Scientist: The target is an AP2/ERF domain-containing protein from a Caulobacteraceae bacterium. Its sequence is: MKKIALTQGQFAIVDDEDFEELNQVKWCASRDGNTFYALRKGPRNKGQRKSIKMHRYILGLTDPKIFVDHINGNGLDNRRQNLRLCNNQQNQKNQRNRKNQKNRVDFKGVYFDEDIQKYSVSITIEAEKINLGFFSNPIEAAKTYNEAALKLFGQYAQLNEL

The starting minibinder is: RKEELLREYRRLIRVFARMAELGLEYSRELALVAIEAKIALRNADRMTDEEFRARLQSLLARAEQNEPFREMYRRYQ

What is the site like?

Colleague: The target offers strands, including the stretch from I130 to F135, beside a helix running through E140 to L152. Hydrophobic residues such as L132, F135 and A148 lie among charged ones. The binder meets them mainly with a loop and its second helix. All structures and changes in binding here are predictions, not measurements.

Scientist: Take Y26L/R28Y/L32N in the binder. Y26 lies against target L132, G133 and F135, with a backbone hydrogen bond to F134. R28 forms salt bridges with target E140 and E147, and L32 touches E147 and K151. What happens?

Colleague: Computed binding goes down, and the pose is uncertain. Losing a ring, a charge and a hydrophobic side chain could each contribute.

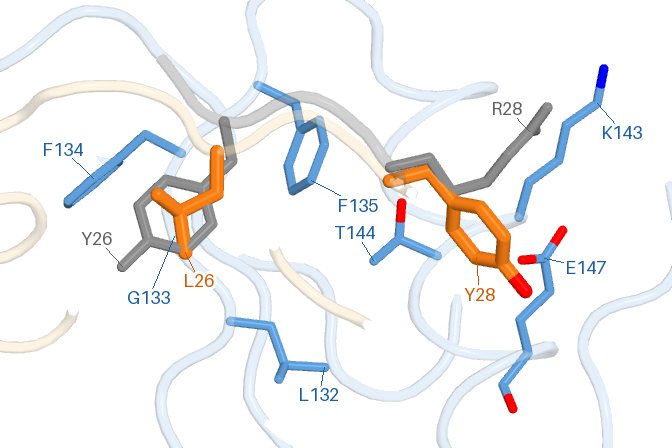
Y26L and R28Y on the earlier pose near target L132, F135 and E147, with old side chains gray, new ones orange and target residues blue. The close-ups each come from a single predicted structure, whose polar contacts are dashed; only those that persist from model to model count as bonds in the text.

Scientist: What about R28D/I39L/R42G? Besides R28, that changes I39, which touches target L152, and R42, which pairs with target E126 and E128.

Colleague: It is predicted to bind worse, without a reliable pose. Both arginines face acidic residues, so removing them and adding an aspartate is plausibly unfavorable.

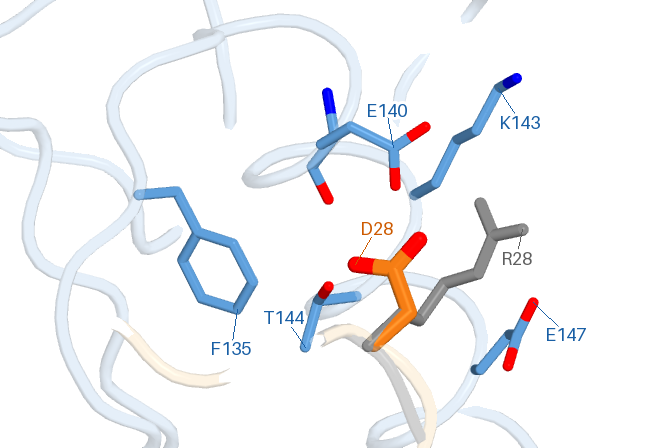
R28D on the earlier pose near target E140, K143 and E147.

Scientist: And A20R/Y26D/E36G? A20, in the first helix, grazes target N131 and F134, Y26 covers L132 and F135, and E36 pairs with K151.

Colleague: The modelled interface deteriorates, and the binder's placement is doubtful. Aspartate suits a hydrophobic patch poorly and glycine can destabilize a helix, but these effects cannot be separated.

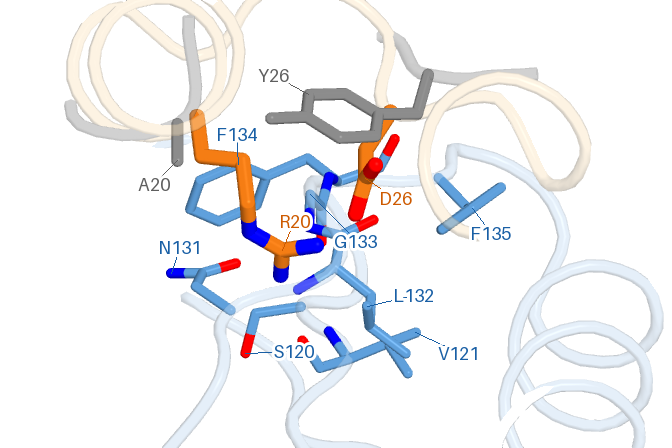
Y26D and A20R on the earlier pose near target N131, L132, F134 and F135.

Scientist: Suppose A20V comes alone, at that same light contact with target N131 and F134.

Colleague: Computed binding goes up. Valine rests against both residues, probably filling space that alanine leaves open. This becomes the working design.

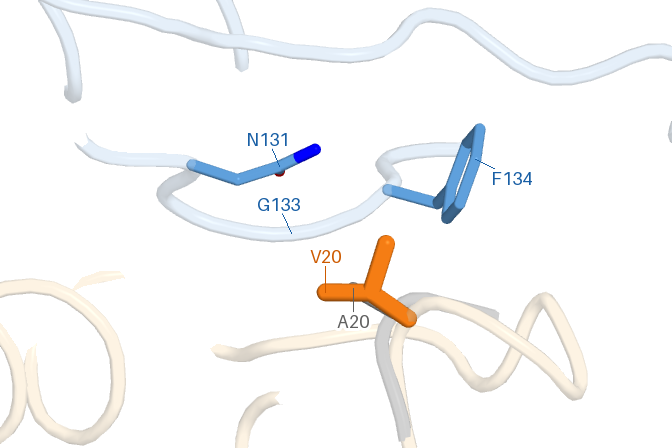
A20V beside target N131 and F134, with the old binder laid onto the new pose.

Scientist: How does L24I/R42Q compare? L24, in the loop, brushes target K118 and F134, while R42 bridges to E126 and E128.

Colleague: That is expected to reduce affinity. I24 only skims F134, and Q42 only skims E128. The lost salt bridges are a likely cause, though the loop mutation may share the blame.

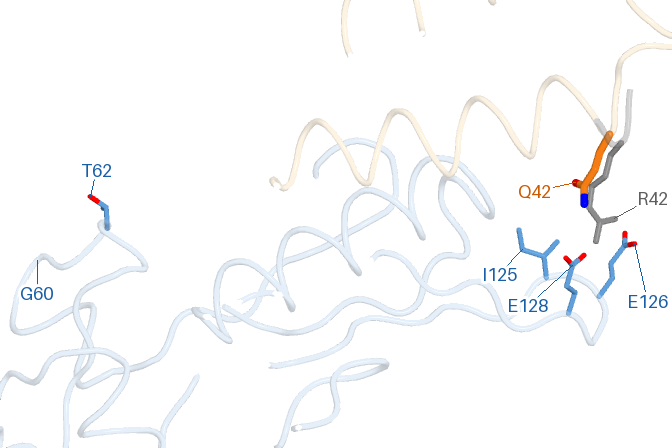
R42Q near target I125, E126 and E128.

Scientist: Consider E25I/A54S. E25 pairs with target K118, touches F135 and hydrogen-bonds to S136, including its backbone. A54, in the third helix, has no steady target contact.

Colleague: The pair is predicted to be damaging, and no pose is dependable. I suspect E25I, since isoleucine cannot supply the carboxylate's polar interactions.

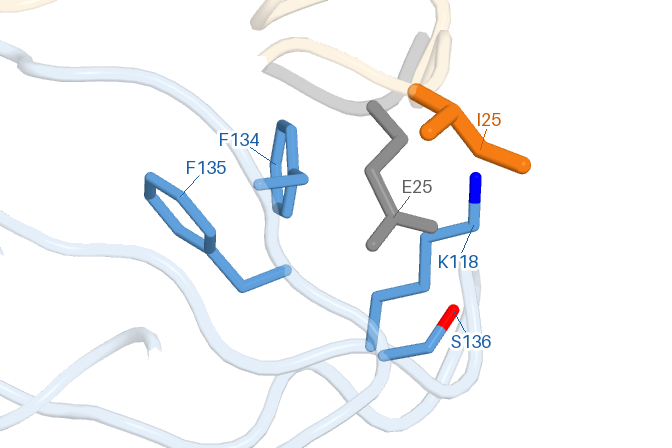
E25I on the earlier pose near target K118, F135 and S136.

Scientist: What of L32M/K38N? L32 meets target E147 and K151, while K38 pairs with E128 and touches I130.

Colleague: The modelled interface improves greatly, and both mutations join the working design. M32 keeps leucine's contacts and adds T144 and A148, while N38 retains only I130. Binder I35 loses I130, and R42 loses its bridge to E126. Flexible methionine may fit the target helix better, but neither mutation is seen alone.

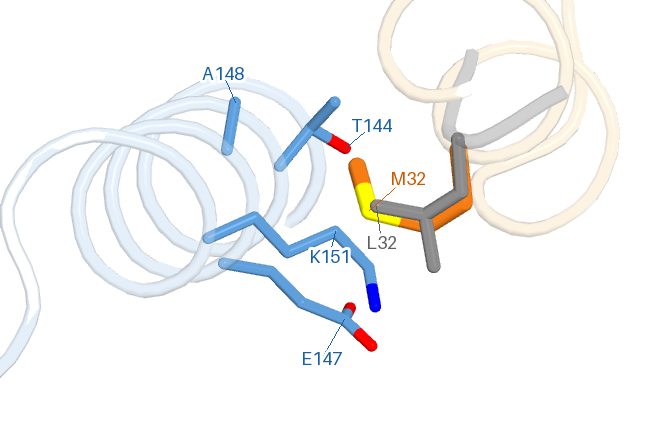
L32M against target T144, E147, A148 and K151.

Scientist: And N43R, at a second-helix position with no steady target contact?

Colleague: Computed binding is essentially unchanged. The arginine just grazes target L152, apparently too lightly to matter, so N43 stays.

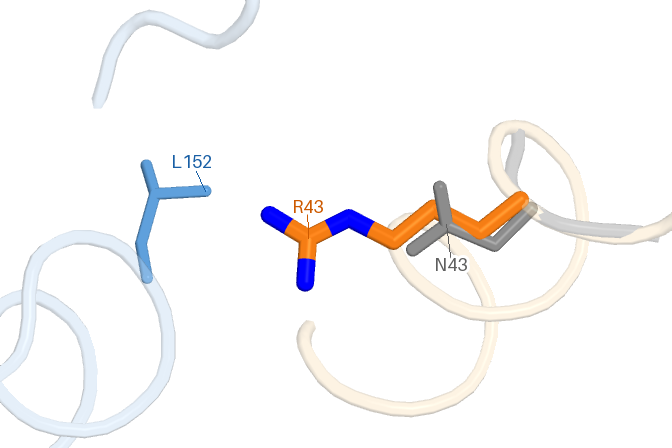
N43R near target L152.

Scientist: What does L24H do, given the leucine's faint contacts with target K118 and F134?

Colleague: It is predicted to bind worse. Histidine keeps only a faint contact with F134. So small a change in contacts does not explain the result.

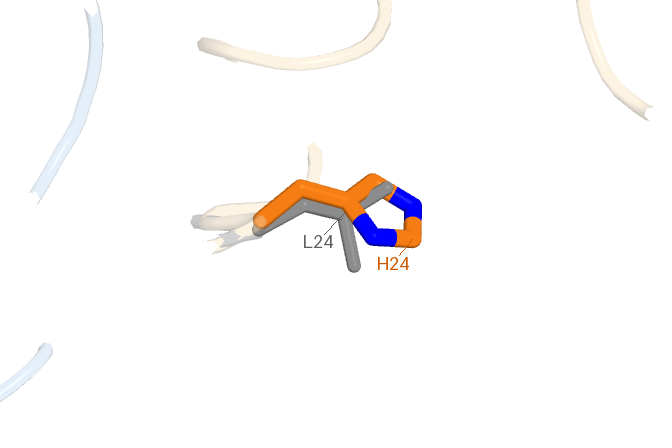
L24H, with no target residue close enough to be drawn.

Scientist: Take V20T/E36N. In the working design, V20 rests on target N131, and E36 lies against K151 and forms a salt bridge with it.

Colleague: Computed binding goes down sharply. T20 touches F134 instead, N36 still touches K151 but with a hydrogen bond replacing the bridge, and binder M32 loses T144. A more polar residue at 20 and the missing charge at 36 may both cost something.

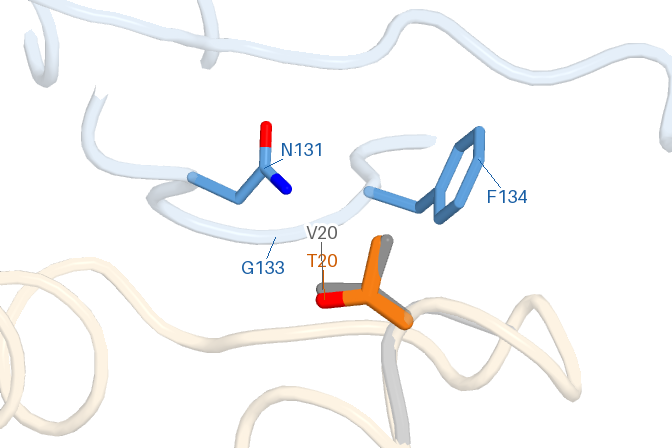
V20T near target N131 and F134, with the old binder laid onto the new pose.

Scientist: How about E25V/R28E/I39V? E25 engages target K118 and S136, R28 now bridges to E140 alone, and I39 touches K151 and L152.

Colleague: It is expected to reduce affinity greatly, and the pose is unreliable. Valine cannot make the polar contacts of E25, and E28 would probably repel target E140 and E147. The shorter side chain at 39 cannot be judged separately.

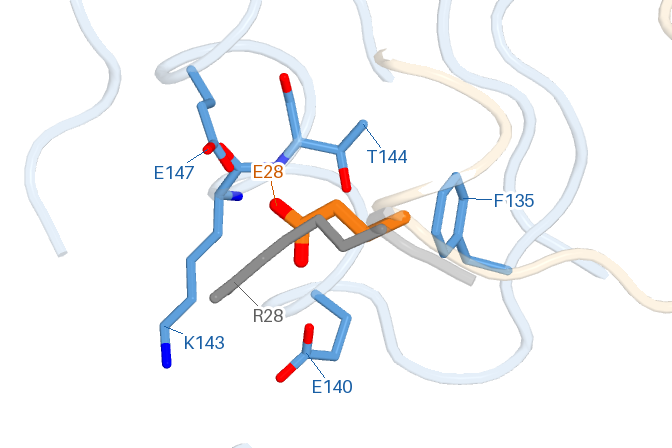
R28E on the earlier pose near target E140, K143 and E147.

Scientist: And I35L? That second-helix isoleucine sits against target I125, L132 and A148.

Colleague: It is predicted to be advantageous and enters the working design. Leucine keeps L132 and A148 and trades I125 for K151 and L152. Branching farther from the backbone seems to suit this hollow between strand and helix, even though binder M32 loses T144 and E36 loses its bridge to K151.

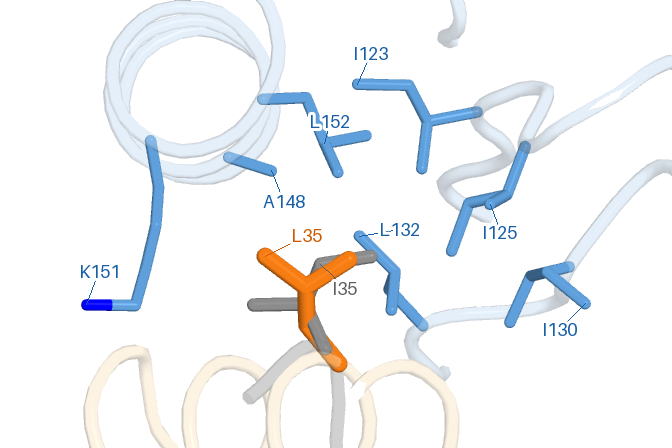
I35L among target I125, L132, A148, K151 and L152.

Scientist: Consider Y26H/R28A/A31K. Y26 covers target L132, G133 and F135, R28 pairs with E140 and lies along K143 and T144, and A31 touches L132.

Colleague: The modelled interface deteriorates severely, leaving no trustworthy pose. Histidine is smaller and more polar than tyrosine, alanine cannot form the salt bridge, and lysine may crowd L132. Any of these could matter.

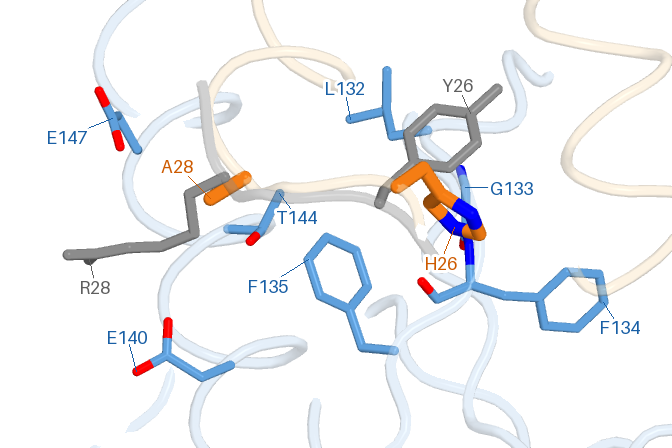
Y26H and R28A on the earlier pose near target L132, F135 and E140.

Scientist: What about G23I/R42H? G23, in the loop, hydrogen-bonds through its backbone to target K118, and R42 pairs with E128.

Colleague: It is predicted to bind far worse. Yet I23 keeps the hydrogen bond and adds contacts with I116, K118 and F134, while H42 touches I125 and E126 without the salt bridge. That loss, or strain from replacing a loop glycine, may outweigh the added contacts.

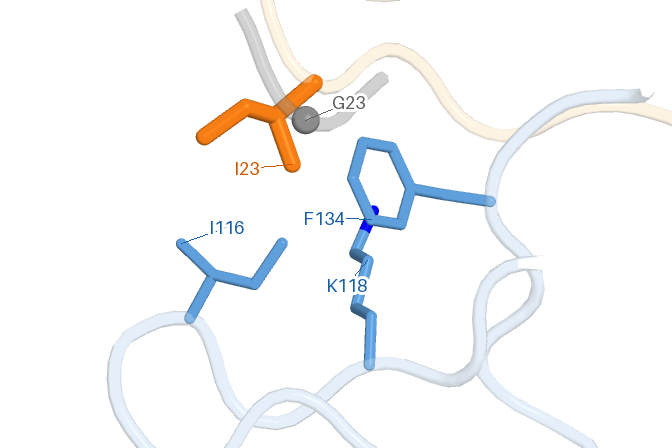
G23I near target I116, K118 and F134.

Scientist: And Y26F/A34N/Q57D? Y26 lies over target L132, G133 and F135, A34 brushes L132, and Q57, in the third helix, has no steady target contact.

Colleague: Computed binding goes up, so all three pass into the working design. F26 preserves tyrosine's contacts, including the backbone bond to F134, suggesting the hydroxyl is dispensable. N34 hydrogen-bonds to the backbone of N131 and L132, while D57 stays clear of the target. Binder A31 gains F135, and N38 loses I130. The new hydrogen bonds are a plausible reason, though the credit cannot be assigned.

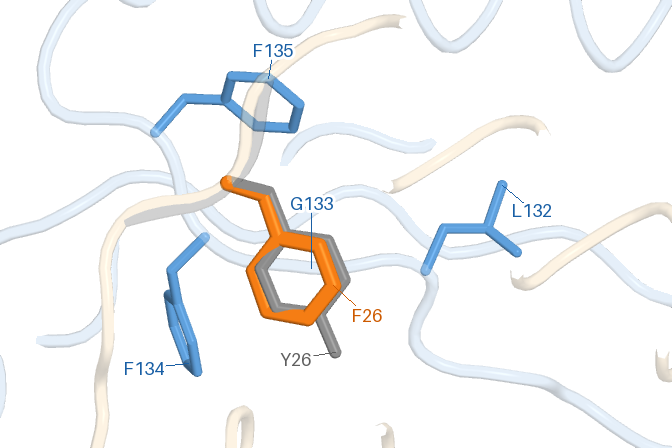
Y26F against target L132, G133, F134 and F135.

Scientist: What does F52L do, at a third-helix position with no steady target contact?

Colleague: It is predicted to be tolerated, with binding about the same. Leucine is also clear of the target, which probably explains it. The working design keeps F52.

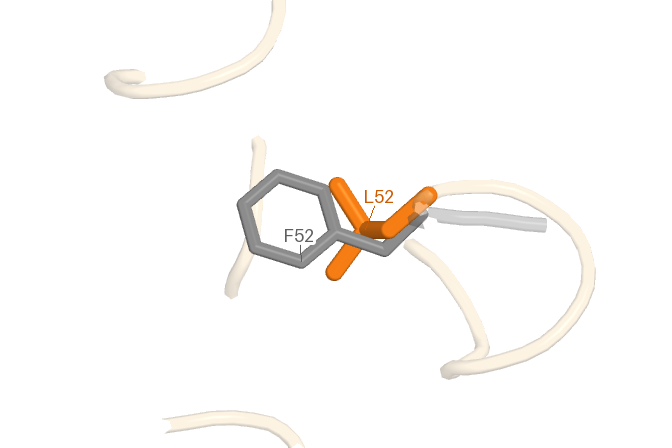
F52L, with no target residue close enough to be drawn.

Scientist: And N43R in this working design, where N43 still has no steady contact?

Colleague: Again computed binding holds about level. This time R43 forms a salt bridge with target E126, and binder L35 gains I125. A bridge at the interface's edge may add little because water competes for both charges. The mutation is not kept.

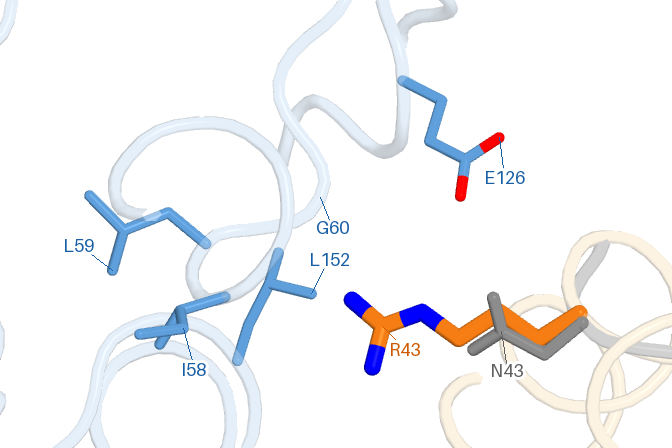
N43R near target E126 and L152, with the old binder laid onto the new pose.

Scientist: Which design comes out best overall?

Colleague: The one carrying A20V/Y26F/L32M/A34N/I35L/K38N/Q57D. It is predicted to bind far better than the start, with a confidently modelled interface. Its sequence is: RKEELLREYRRLIRVFARMVELGLEFSRELAMVNLEANIALRNADRMTDEEFRARLDSLLARAEQNEPFREMYRRYQ

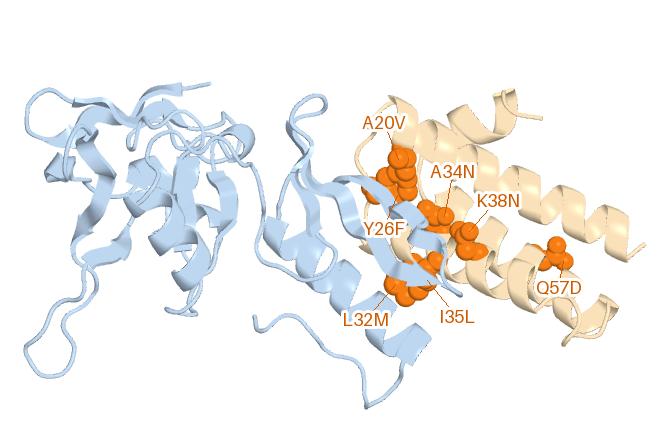
The final complex, with the target pale blue, the binder pale orange and side chains that differ from the start as orange spheres.

Scientist: So what does this target want from a binder?

Colleague: The predictions favor a closely fitted hydrophobic center. That means binder valine at 20 against target N131 and F134, an aromatic ring at 26 over L132 and F135, and leucine at 35 among L132, A148 and L152. The best design also has a small A31 against L132 and F135, M32 along the target helix, and I39 on L152. Only V20 and L35 show their predicted benefit as single mutations.

Around that center, they favor matched polar groups: binder E25 with target K118 and S136, R28 with E140, R42 with E128, and N34 with the backbone of N131 and L132. E36 stays beside K151, and the loop keeps G23 and L24.

They argue against histidine at 24 and, less firmly because the mutations come in groups, against a nonpolar residue at 25, a smaller or charged one at 26, a bulky one at 23, and loss of either arginine at 28 or 42. Extra contacts, whether at 23 or at the edge at 43, do not guarantee better computed binding.